The target is ZapA, a cell division protein from Archaea, and the sequence used here may be just one domain of it.

Target sequence: MEIQIKMVSAASEVFNYKKKNPIAIHEEIFQHVSDHIKEQRIRDGHIKLAMIAAAGKAFEIANKNPDLSEKEQLKQFVDHIPEILASIEED

The starting design, a 69-residue minibinder: SSSPEVRKLIDEAEKALFNGRGLNEERLEKLIRKLEKALKENPGNPELREILSTARAGLKMFKRLFHDQ

Here is the predicted structure of the unmutated complex.
Amino acid sequence: MEIQIKMVSAASEVFNYKKKNPIAIHEEIFQHVSDHIKEQRIRDGHIKLAMIAAAGKAFEIANKNPDLSEKEQLKQFVDHIPEILASIEED
Amino acid sequence: SSSPEVRKLIDEAEKALFNGRGLNEERLEKLIRKLEKALKENPGNPELREILSTARAGLKMFKRLFHDQ
Repeated sequence: MEIQIKMVSAASEVFNYKKKNPIAIHEEIFQHVSDHIKEQRIRDGHIKLAMIAAAGKAFEIANKNPDLSEKEQLKQFVDHIPEILASIEED
Repeated sequence: SSSPEVRKLIDEAEKALFNGRGLNEERLEKLIRKLEKALKENPGNPELREILSTARAGLKMFKRLFHDQ
């Protein structure tokens, strides 16, 4: 599914950037992810919203689990995809 | 820890920022205003400071993706 693939790509950018830049502040991380999403040229507002929420969840996971590998962080992220999509659809 | 009202506000912000619940520009702006007021009333609360910083970054990201298209 395209939306899930885009969500994973956004989350992966958060995890990768934070691993490469461990002292990065919140704004730097979200700026990087913003640039990544803009490069994908997403026109669908629903997909954009899902990618924003994915970045937020990834940020939370990385903060709570800084010693997990990127692969392990992504595995935890994937488990949240259905919940995020359901939350976005309700609003 | 924080008062029940502050805890509820932080939980609301976390749901929007980390789960996409009610995630829109107006809601984020309202959340930020409420968080700013709560922090002014509780200036030593690190959890409020942290979530406010995240919310501000999230709103900026939202605006960049929906306004600059």

The site is mostly helical. The target's Phe30, Val33, Ile37, Leu49, Ile52 and Phe59 offer a hydrophobic surface, alongside polar residues such as His26, Gln31 and Lys38. The binder lays helix 3 across it, with further contacts from helix 1 and the following loop. All structures and outcomes here are computed predictions, untested by experiment. Each round makes its swaps in the current lead, the best binder so far.

## Round 1: p.Asn19Leu and p.Leu35Met

Asn19 in helix 1 grazes target residues including Lys57, Glu83 and Ile84, while Leu35 in helix 2 makes no steady target contact. Is the binder worse after these swaps?

Prediction: No, it binds far better and becomes the current lead. Leu19 rests against the target's Glu83, Met35 stays unengaged, and the binder's Met61 now reaches target Ala55. Better nonpolar packing is a plausible reason, but neither swap can be credited alone.

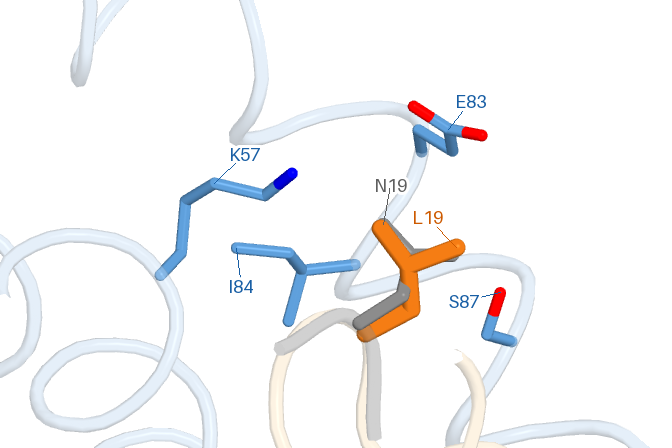
p.Asn19Leu, with the old side chain gray, the new one orange, and target Lys57, Glu83, Ile84 and Ser87 blue. In every panel, a dashed line is a polar contact in that particular model; a bond that most other predictions lack is treated as absent in the text.

## Round 2: p.Leu65Tyr

Leu65 in helix 3 nestles against the target's Ile37, Lys38 and Ile52. Would tyrosine bind any differently?

Prediction: Yes, far more weakly. The variant cannot be placed reliably on the target, perhaps because the ring is too bulky for this spot.

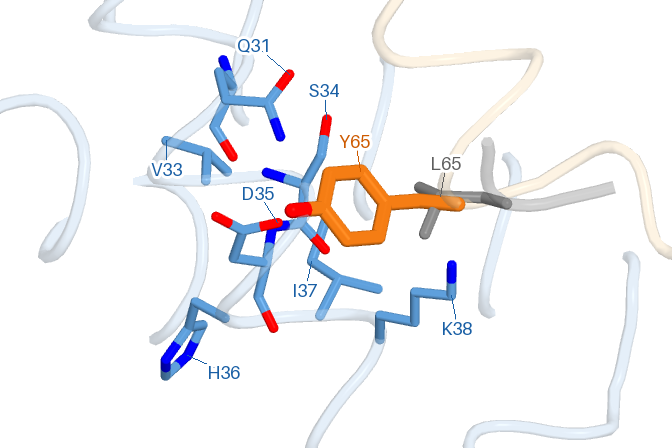
p.Leu65Tyr laid onto the earlier design's pose, near target Ser34, Ile37 and Lys38.

## Round 3: p.Leu19Glu and p.Arg64Ser

Leu19 touches the target's Glu83, and Arg64 in helix 3 lies against target Gln31 and Ser34. Would you keep this variant or drop it?

Prediction: Drop it; binding suffers badly. Ser64 hydrogen-bonds to target Lys38, but Glu19 sits near the equally negative target Glu60. That repulsion may contribute.

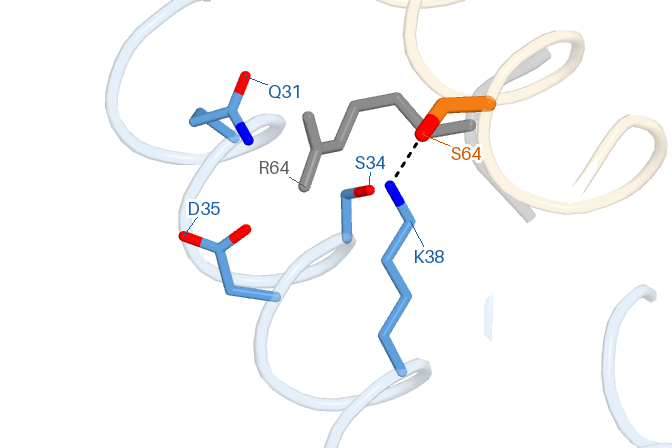
p.Arg64Ser with target Gln31, Ser34, Asp35 and Lys38.

## Round 4: p.Glu50Ser and p.Phe62Met

In helix 3, Glu50 hydrogen-bonds to the target's His26, and Phe62 covers target Leu49 and Ile52. What do the swaps do to affinity?

Prediction: They lower it. Ser50 only brushes the histidine, and Met62 keeps the isoleucine but loses the leucine. Either loss could be responsible.

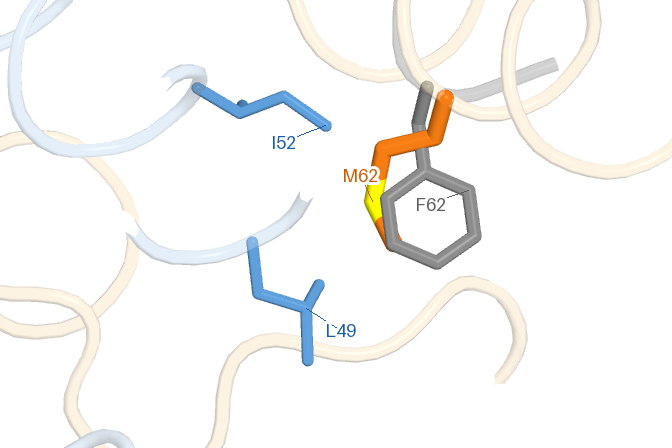
p.Phe62Met beside target Leu49 and Ile52.

## Round 5: p.Leu23Ile and p.Arg64Met

The loop residue Leu23 also meets target Leu49 and Ile52, while Arg64 touches target Gln31 and Ser34. Is this variant a worse binder than the current lead?

Prediction: Yes, much worse. No trustworthy pose emerges, so contacts cannot show whether the altered branching or the lost charge matters.

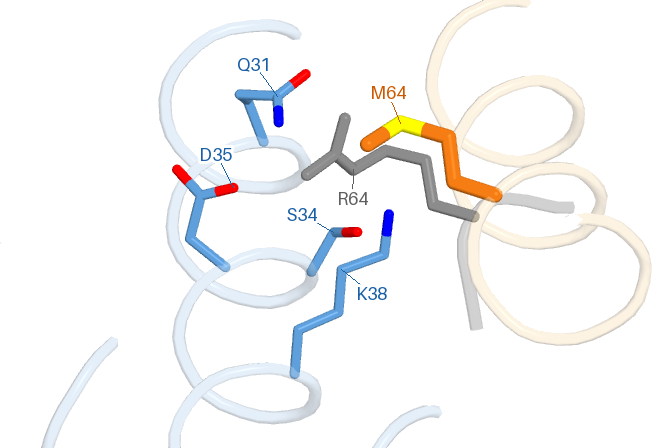
p.Arg64Met with target Gln31, Ser34, Asp35 and Lys38.

## Round 6: p.Leu17Glu and p.Glu50Asn

Leu17 in helix 1 skims the target's Ala53, Gly56 and Lys57, and Glu50 bonds to target His26. Would these swaps change binding?

Prediction: Yes, they weaken it greatly, and the pose is uncertain. A charge in place of leucine might disturb the binder's own packing, though the swaps' effects cannot be separated.

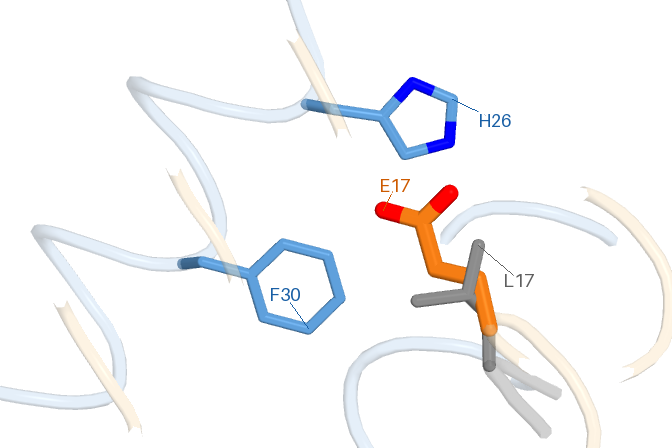
p.Leu17Glu with target His26 and Phe30.

## Round 7: p.Glu50Tyr and p.Thr54Tyr

Glu50 holds the target's His26, and Thr54, one helical turn along, sits against target Phe30 and Phe59. Are two tyrosines worth keeping?

Prediction: No, binding suffers heavily. Tyr50 hydrogen-bonds to target Asn63 instead of His26, and Tyr54 to the backbone of target Gly56. The binder's Phe18, Ser53 and Ala57 each lose some packing, suggesting that the large rings shift the fit.

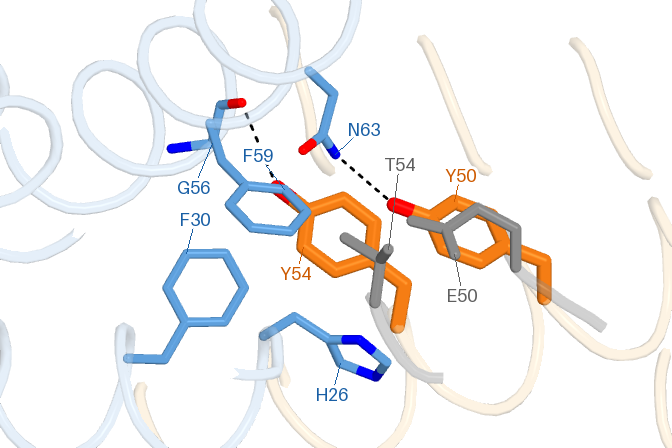
p.Thr54Tyr and p.Glu50Tyr among target His26, Phe30, Gly56, Phe59 and Asn63.

## Round 8: p.Thr54Val and p.Leu65Gln

Thr54 contacts target Phe30 and Phe59, while Leu65 contacts target Ile37, Lys38 and Ile52. What happens to affinity?

Prediction: It falls sharply. Val54 keeps both aromatic partners, and Gln65 hydrogen-bonds to target Ser34 while still touching both isoleucines. Placing a polar amide against those greasy side chains may be costly, but valine could share the blame.

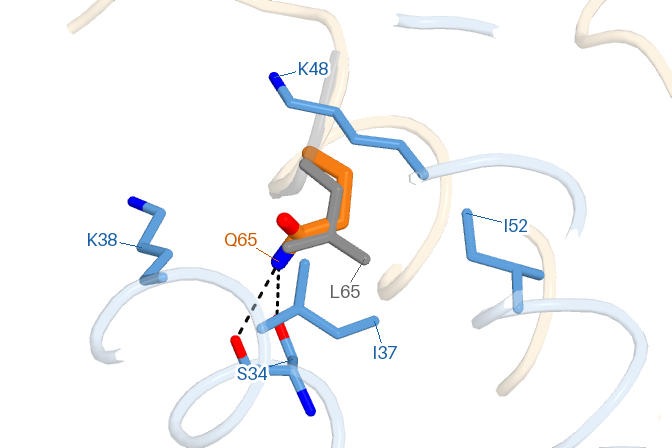
p.Leu65Gln among target Ser34, Ile37, Lys38, Lys48 and Ile52.

## Round 9: p.Thr54Tyr

This time Thr54, against target Phe30 and Phe59, changes alone. Does tyrosine make a worse binder?

Prediction: Yes, far worse. Tyr54 touches target His26 and Phe59 but leaves Phe30, and the binder's Glu50 loses its hold on that histidine. There seems to be too little room for a ring.

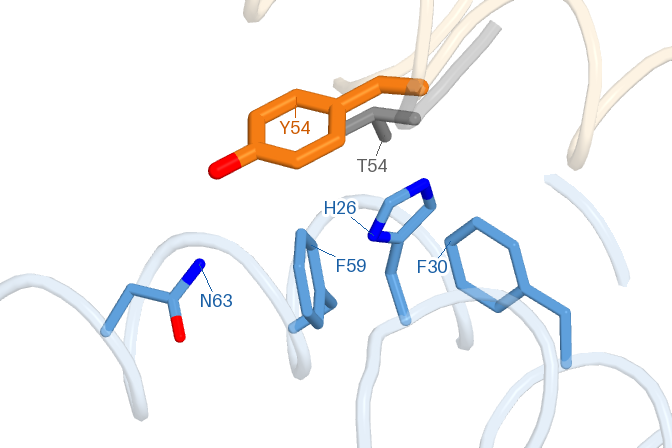
p.Thr54Tyr with target His26, Phe30, Phe59 and Asn63.

## Round 10: p.Arg64Asp

Arg64 rests on the target's Gln31 and Ser34, near its Asp35 and Lys38. Would reversing the charge make the design bind differently?

Prediction: Yes, more strongly, and this becomes the current lead. Asp64 hydrogen-bonds to target Gln31 and Ser34 and forms a salt bridge with Lys38. These gains apparently outweigh the nearby negative charge of target Asp35. The binder's Lys60 also trades its salt bridge with target Glu27 for a hydrogen bond to Gln31.

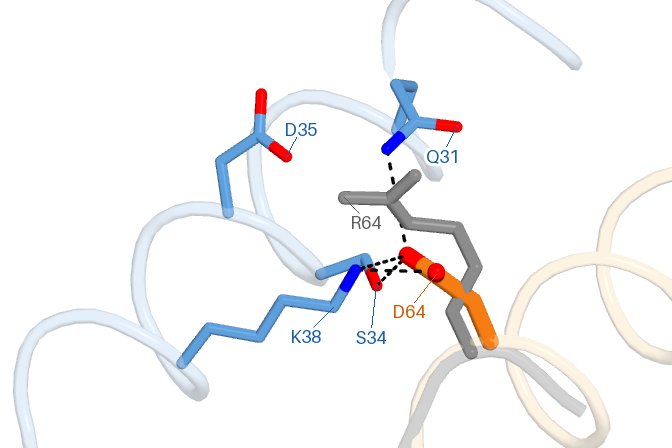
p.Arg64Asp with target Gln31, Ser34, Asp35 and Lys38.

## Round 11: p.Phe18Tyr

Phe18 in helix 1 lies across the target's Gly56, Lys57 and Glu60. Would you keep a tyrosine here or drop it?

Prediction: Either way; binding hardly shifts, so the current lead stays. Tyr18 touches the same residues, and its hydroxyl seems to add little.

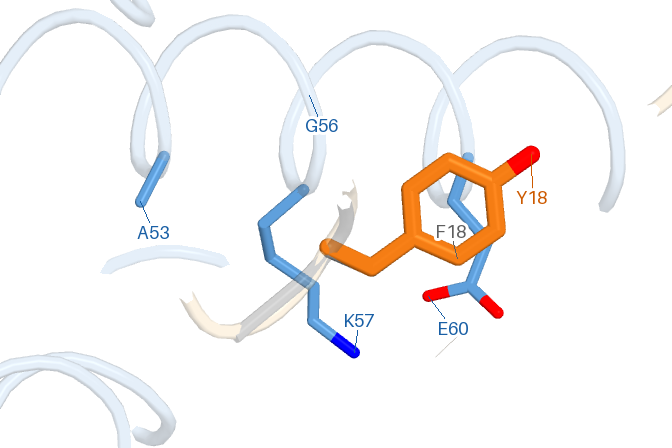
p.Phe18Tyr beside target Ala53, Gly56, Lys57 and Glu60.

## Round 12: p.Arg21Ser and p.Glu50His

Arg21 in the loop grazes target Ser87 and Asp91, while Glu50 bonds to target His26. What do these swaps do to affinity?

Prediction: They reduce it. Ser21 is similarly peripheral, and His50 keeps the hydrogen bond while also reaching target Phe59. The contacts don't explain the decline.

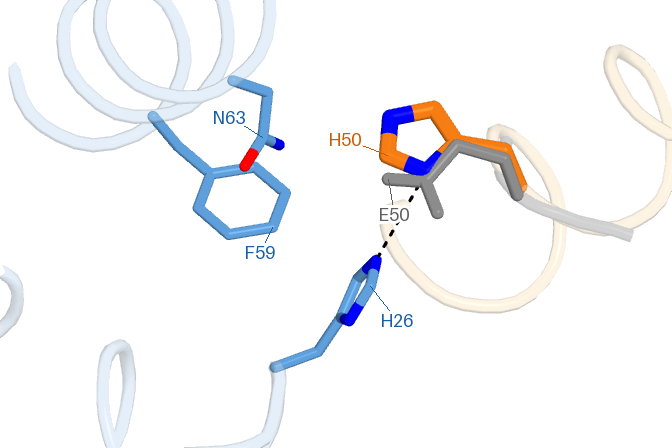
p.Glu50His with target His26, Phe59 and Asn63.

## Round 13: p.Glu50Tyr

Glu50 both leans on and hydrogen-bonds to the target's His26. Is the binder worse with this swap alone?

Prediction: Yes, it binds worse. Tyr50 lies against target His26 and Phe59, but its hydrogen bond goes to Asn63. Since the His50 variant kept the original bond and also declined, glutamate's charge or shape may matter too.

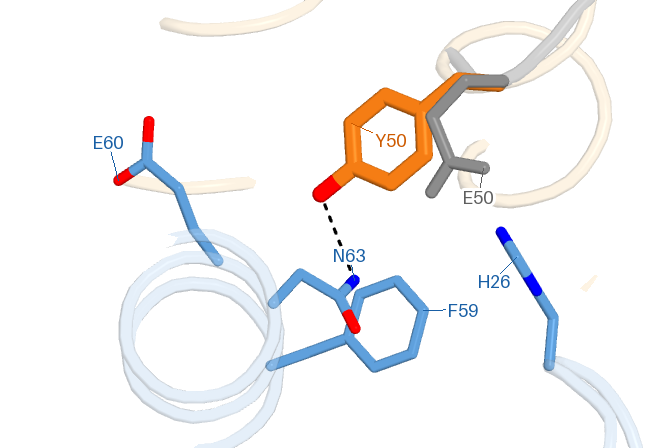
p.Glu50Tyr with target His26, Phe59, Glu60 and Asn63.

## Round 14: p.Ser53Leu

Ser53 in helix 3 also touches the target's His26. Would leucine bind any differently?

Prediction: No, essentially the same, and the current lead stands. Leu53 keeps that contact, though the binder's Lys60 loses its bond to target Gln31. This position seems to have room to spare.

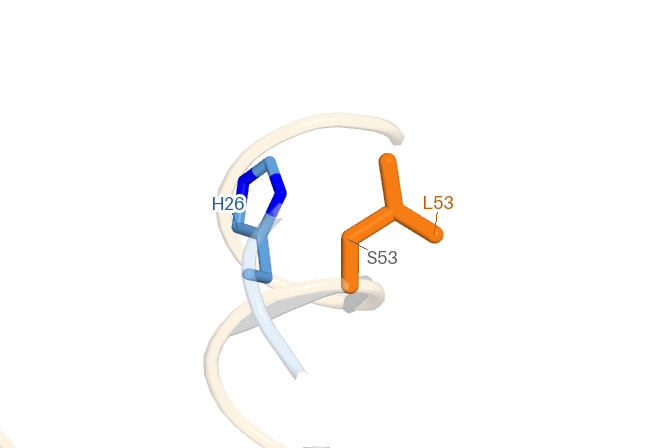
p.Ser53Leu beside target His26.

## Round 15: p.Phe62Asn and p.Phe66Leu

Both phenylalanines, late in helix 3, cover target Leu49 and Ile52, and Phe66 also reaches target Gly45 and Lys48. Keep the variant or drop it?

Prediction: Drop it; binding suffers severely, with no dependable pose. Removing both rings probably strips away too much hydrophobic contact.

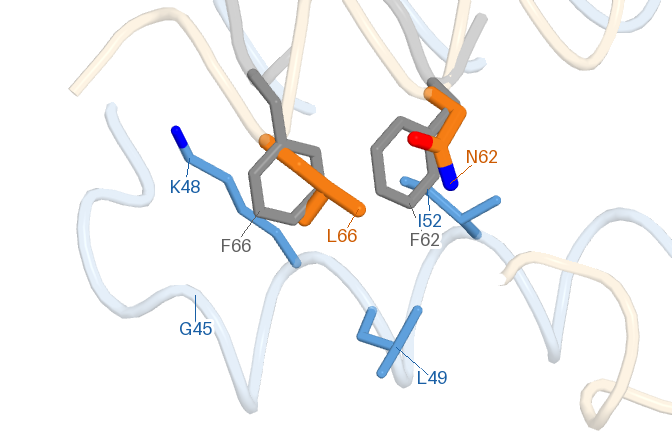
p.Phe66Leu and p.Phe62Asn with target Gly45, Lys48, Leu49 and Ile52.

## Round 16: p.Arg21Trp

Arg21 makes only glancing contact with target Ser87 and Asp91. What does tryptophan do to affinity?

Prediction: It lowers it. Trp21 settles against target Ser87, a gained contact that leaves the result unexplained.

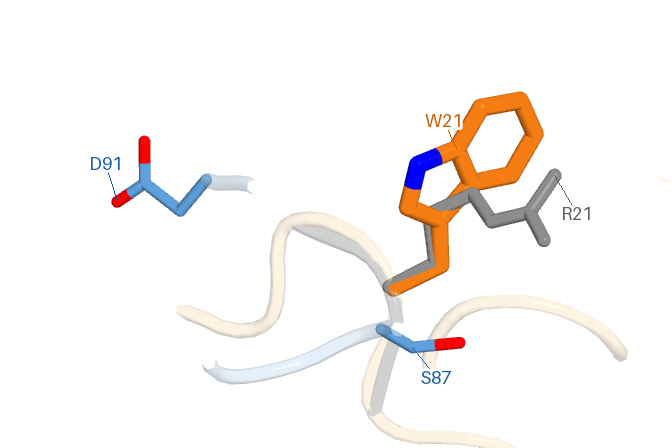
p.Arg21Trp beside target Ser87 and Asp91.

## Round 17: p.Leu17Ala

Leu17 lightly brushes the target's Ile52, Ala53, Gly56 and Lys57. Is the binder worse with alanine?

Prediction: Yes, far worse, and its placement becomes uncertain. Together with the Glu17 variant, this suggests that leucine supports the binder's fold or positions its helices.

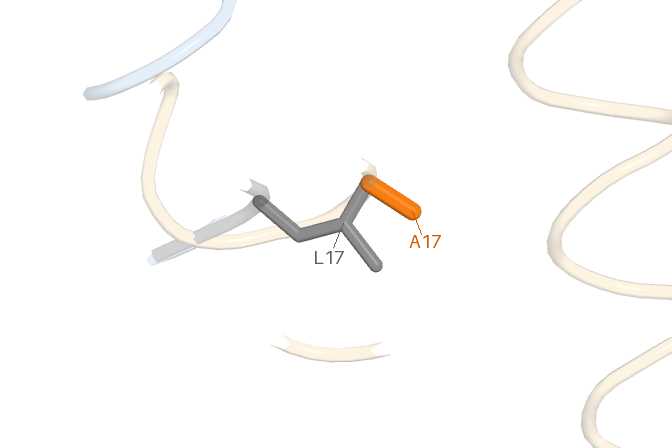
p.Leu17Ala, with no target residue close enough to draw.

## Round 18: p.Leu19Arg and p.Glu50Gln

Leu19 sits against target Glu83, and Glu50 bonds to target His26. Would this pair of swaps alter binding?

Prediction: Yes, it becomes much weaker. Arg19 gains a backbone hydrogen bond to target Ser87 but brings positive charge near target Lys57. Gln50 touches the histidine without bonding to it. Both the repulsion and the missing bond may contribute.

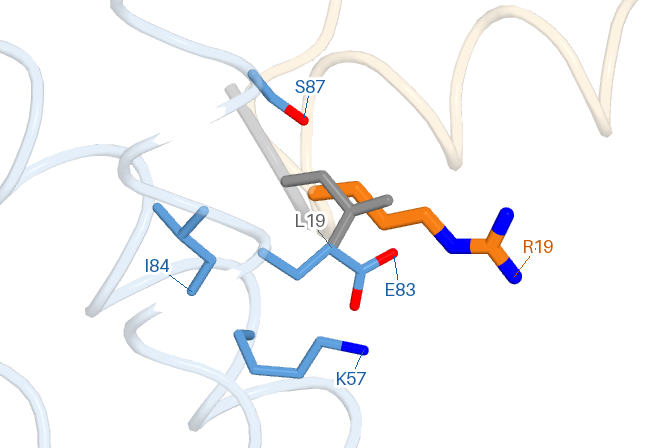
p.Leu19Arg among target Lys57, Glu83, Ile84 and Ser87.

## Round 19: p.Phe18Trp and p.Leu65Val

Phe18 covers target Gly56, Lys57 and Glu60, while Leu65 meets target Ser34, Ile37, Lys38 and Ile52. Would you keep these swaps?

Prediction: No, binding suffers greatly. Trp18 adds target Phe59, and Val65 trades packing against target Lys38 for Lys48. The binder's Leu23 and Phe62 lose hydrophobic contacts, so the resized side chains may unsettle the wider fit.

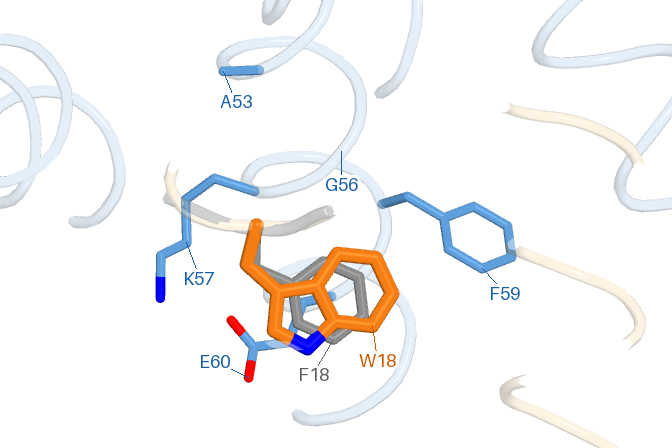
p.Phe18Trp with target Ala53, Gly56, Lys57, Phe59 and Glu60.

## What this target wants

The best design carries p.Asn19Leu, p.Leu35Met and p.Arg64Asp. It is predicted to bind far better than the start, with a confidently modelled interface.

Final sequence: SSSPEVRKLIDEAEKALFLGRGLNEERLEKLIRKMEKALKENPGNPELREILSTARAGLKMFKDLFHDQ

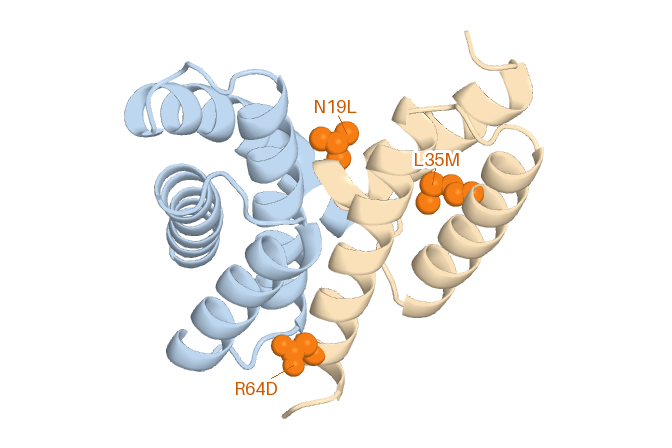
The final complex, with the target pale blue, the binder pale orange, and side chains changed from the start as orange spheres.

The predictions favor a hydrophobic binder face built from Met61, Phe62, Leu65 and Phe66, helped by Leu23, around the target's Ile52 and its neighbors. They accept phenylalanine or tyrosine at binder position 18, over target Gly56. They also favor Leu17, despite its scant target contact, and Leu19 with Met35, which were introduced only as a pair.

At the polar ends of the site, the predictions favor acidic binder residues: Glu50 facing target His26, and Asp64 facing target Gln31, Ser34 and Lys38. Binder position 54 does best with its small threonine, while 53 accepts serine or leucine.

They argue against tyrosine at binder positions 50, 54 or 65, tryptophan at 21, and alanine at 17. Either charge at 19, and replacing the rings at 62 and 66, also look unfavorable, though that evidence comes only from paired swaps.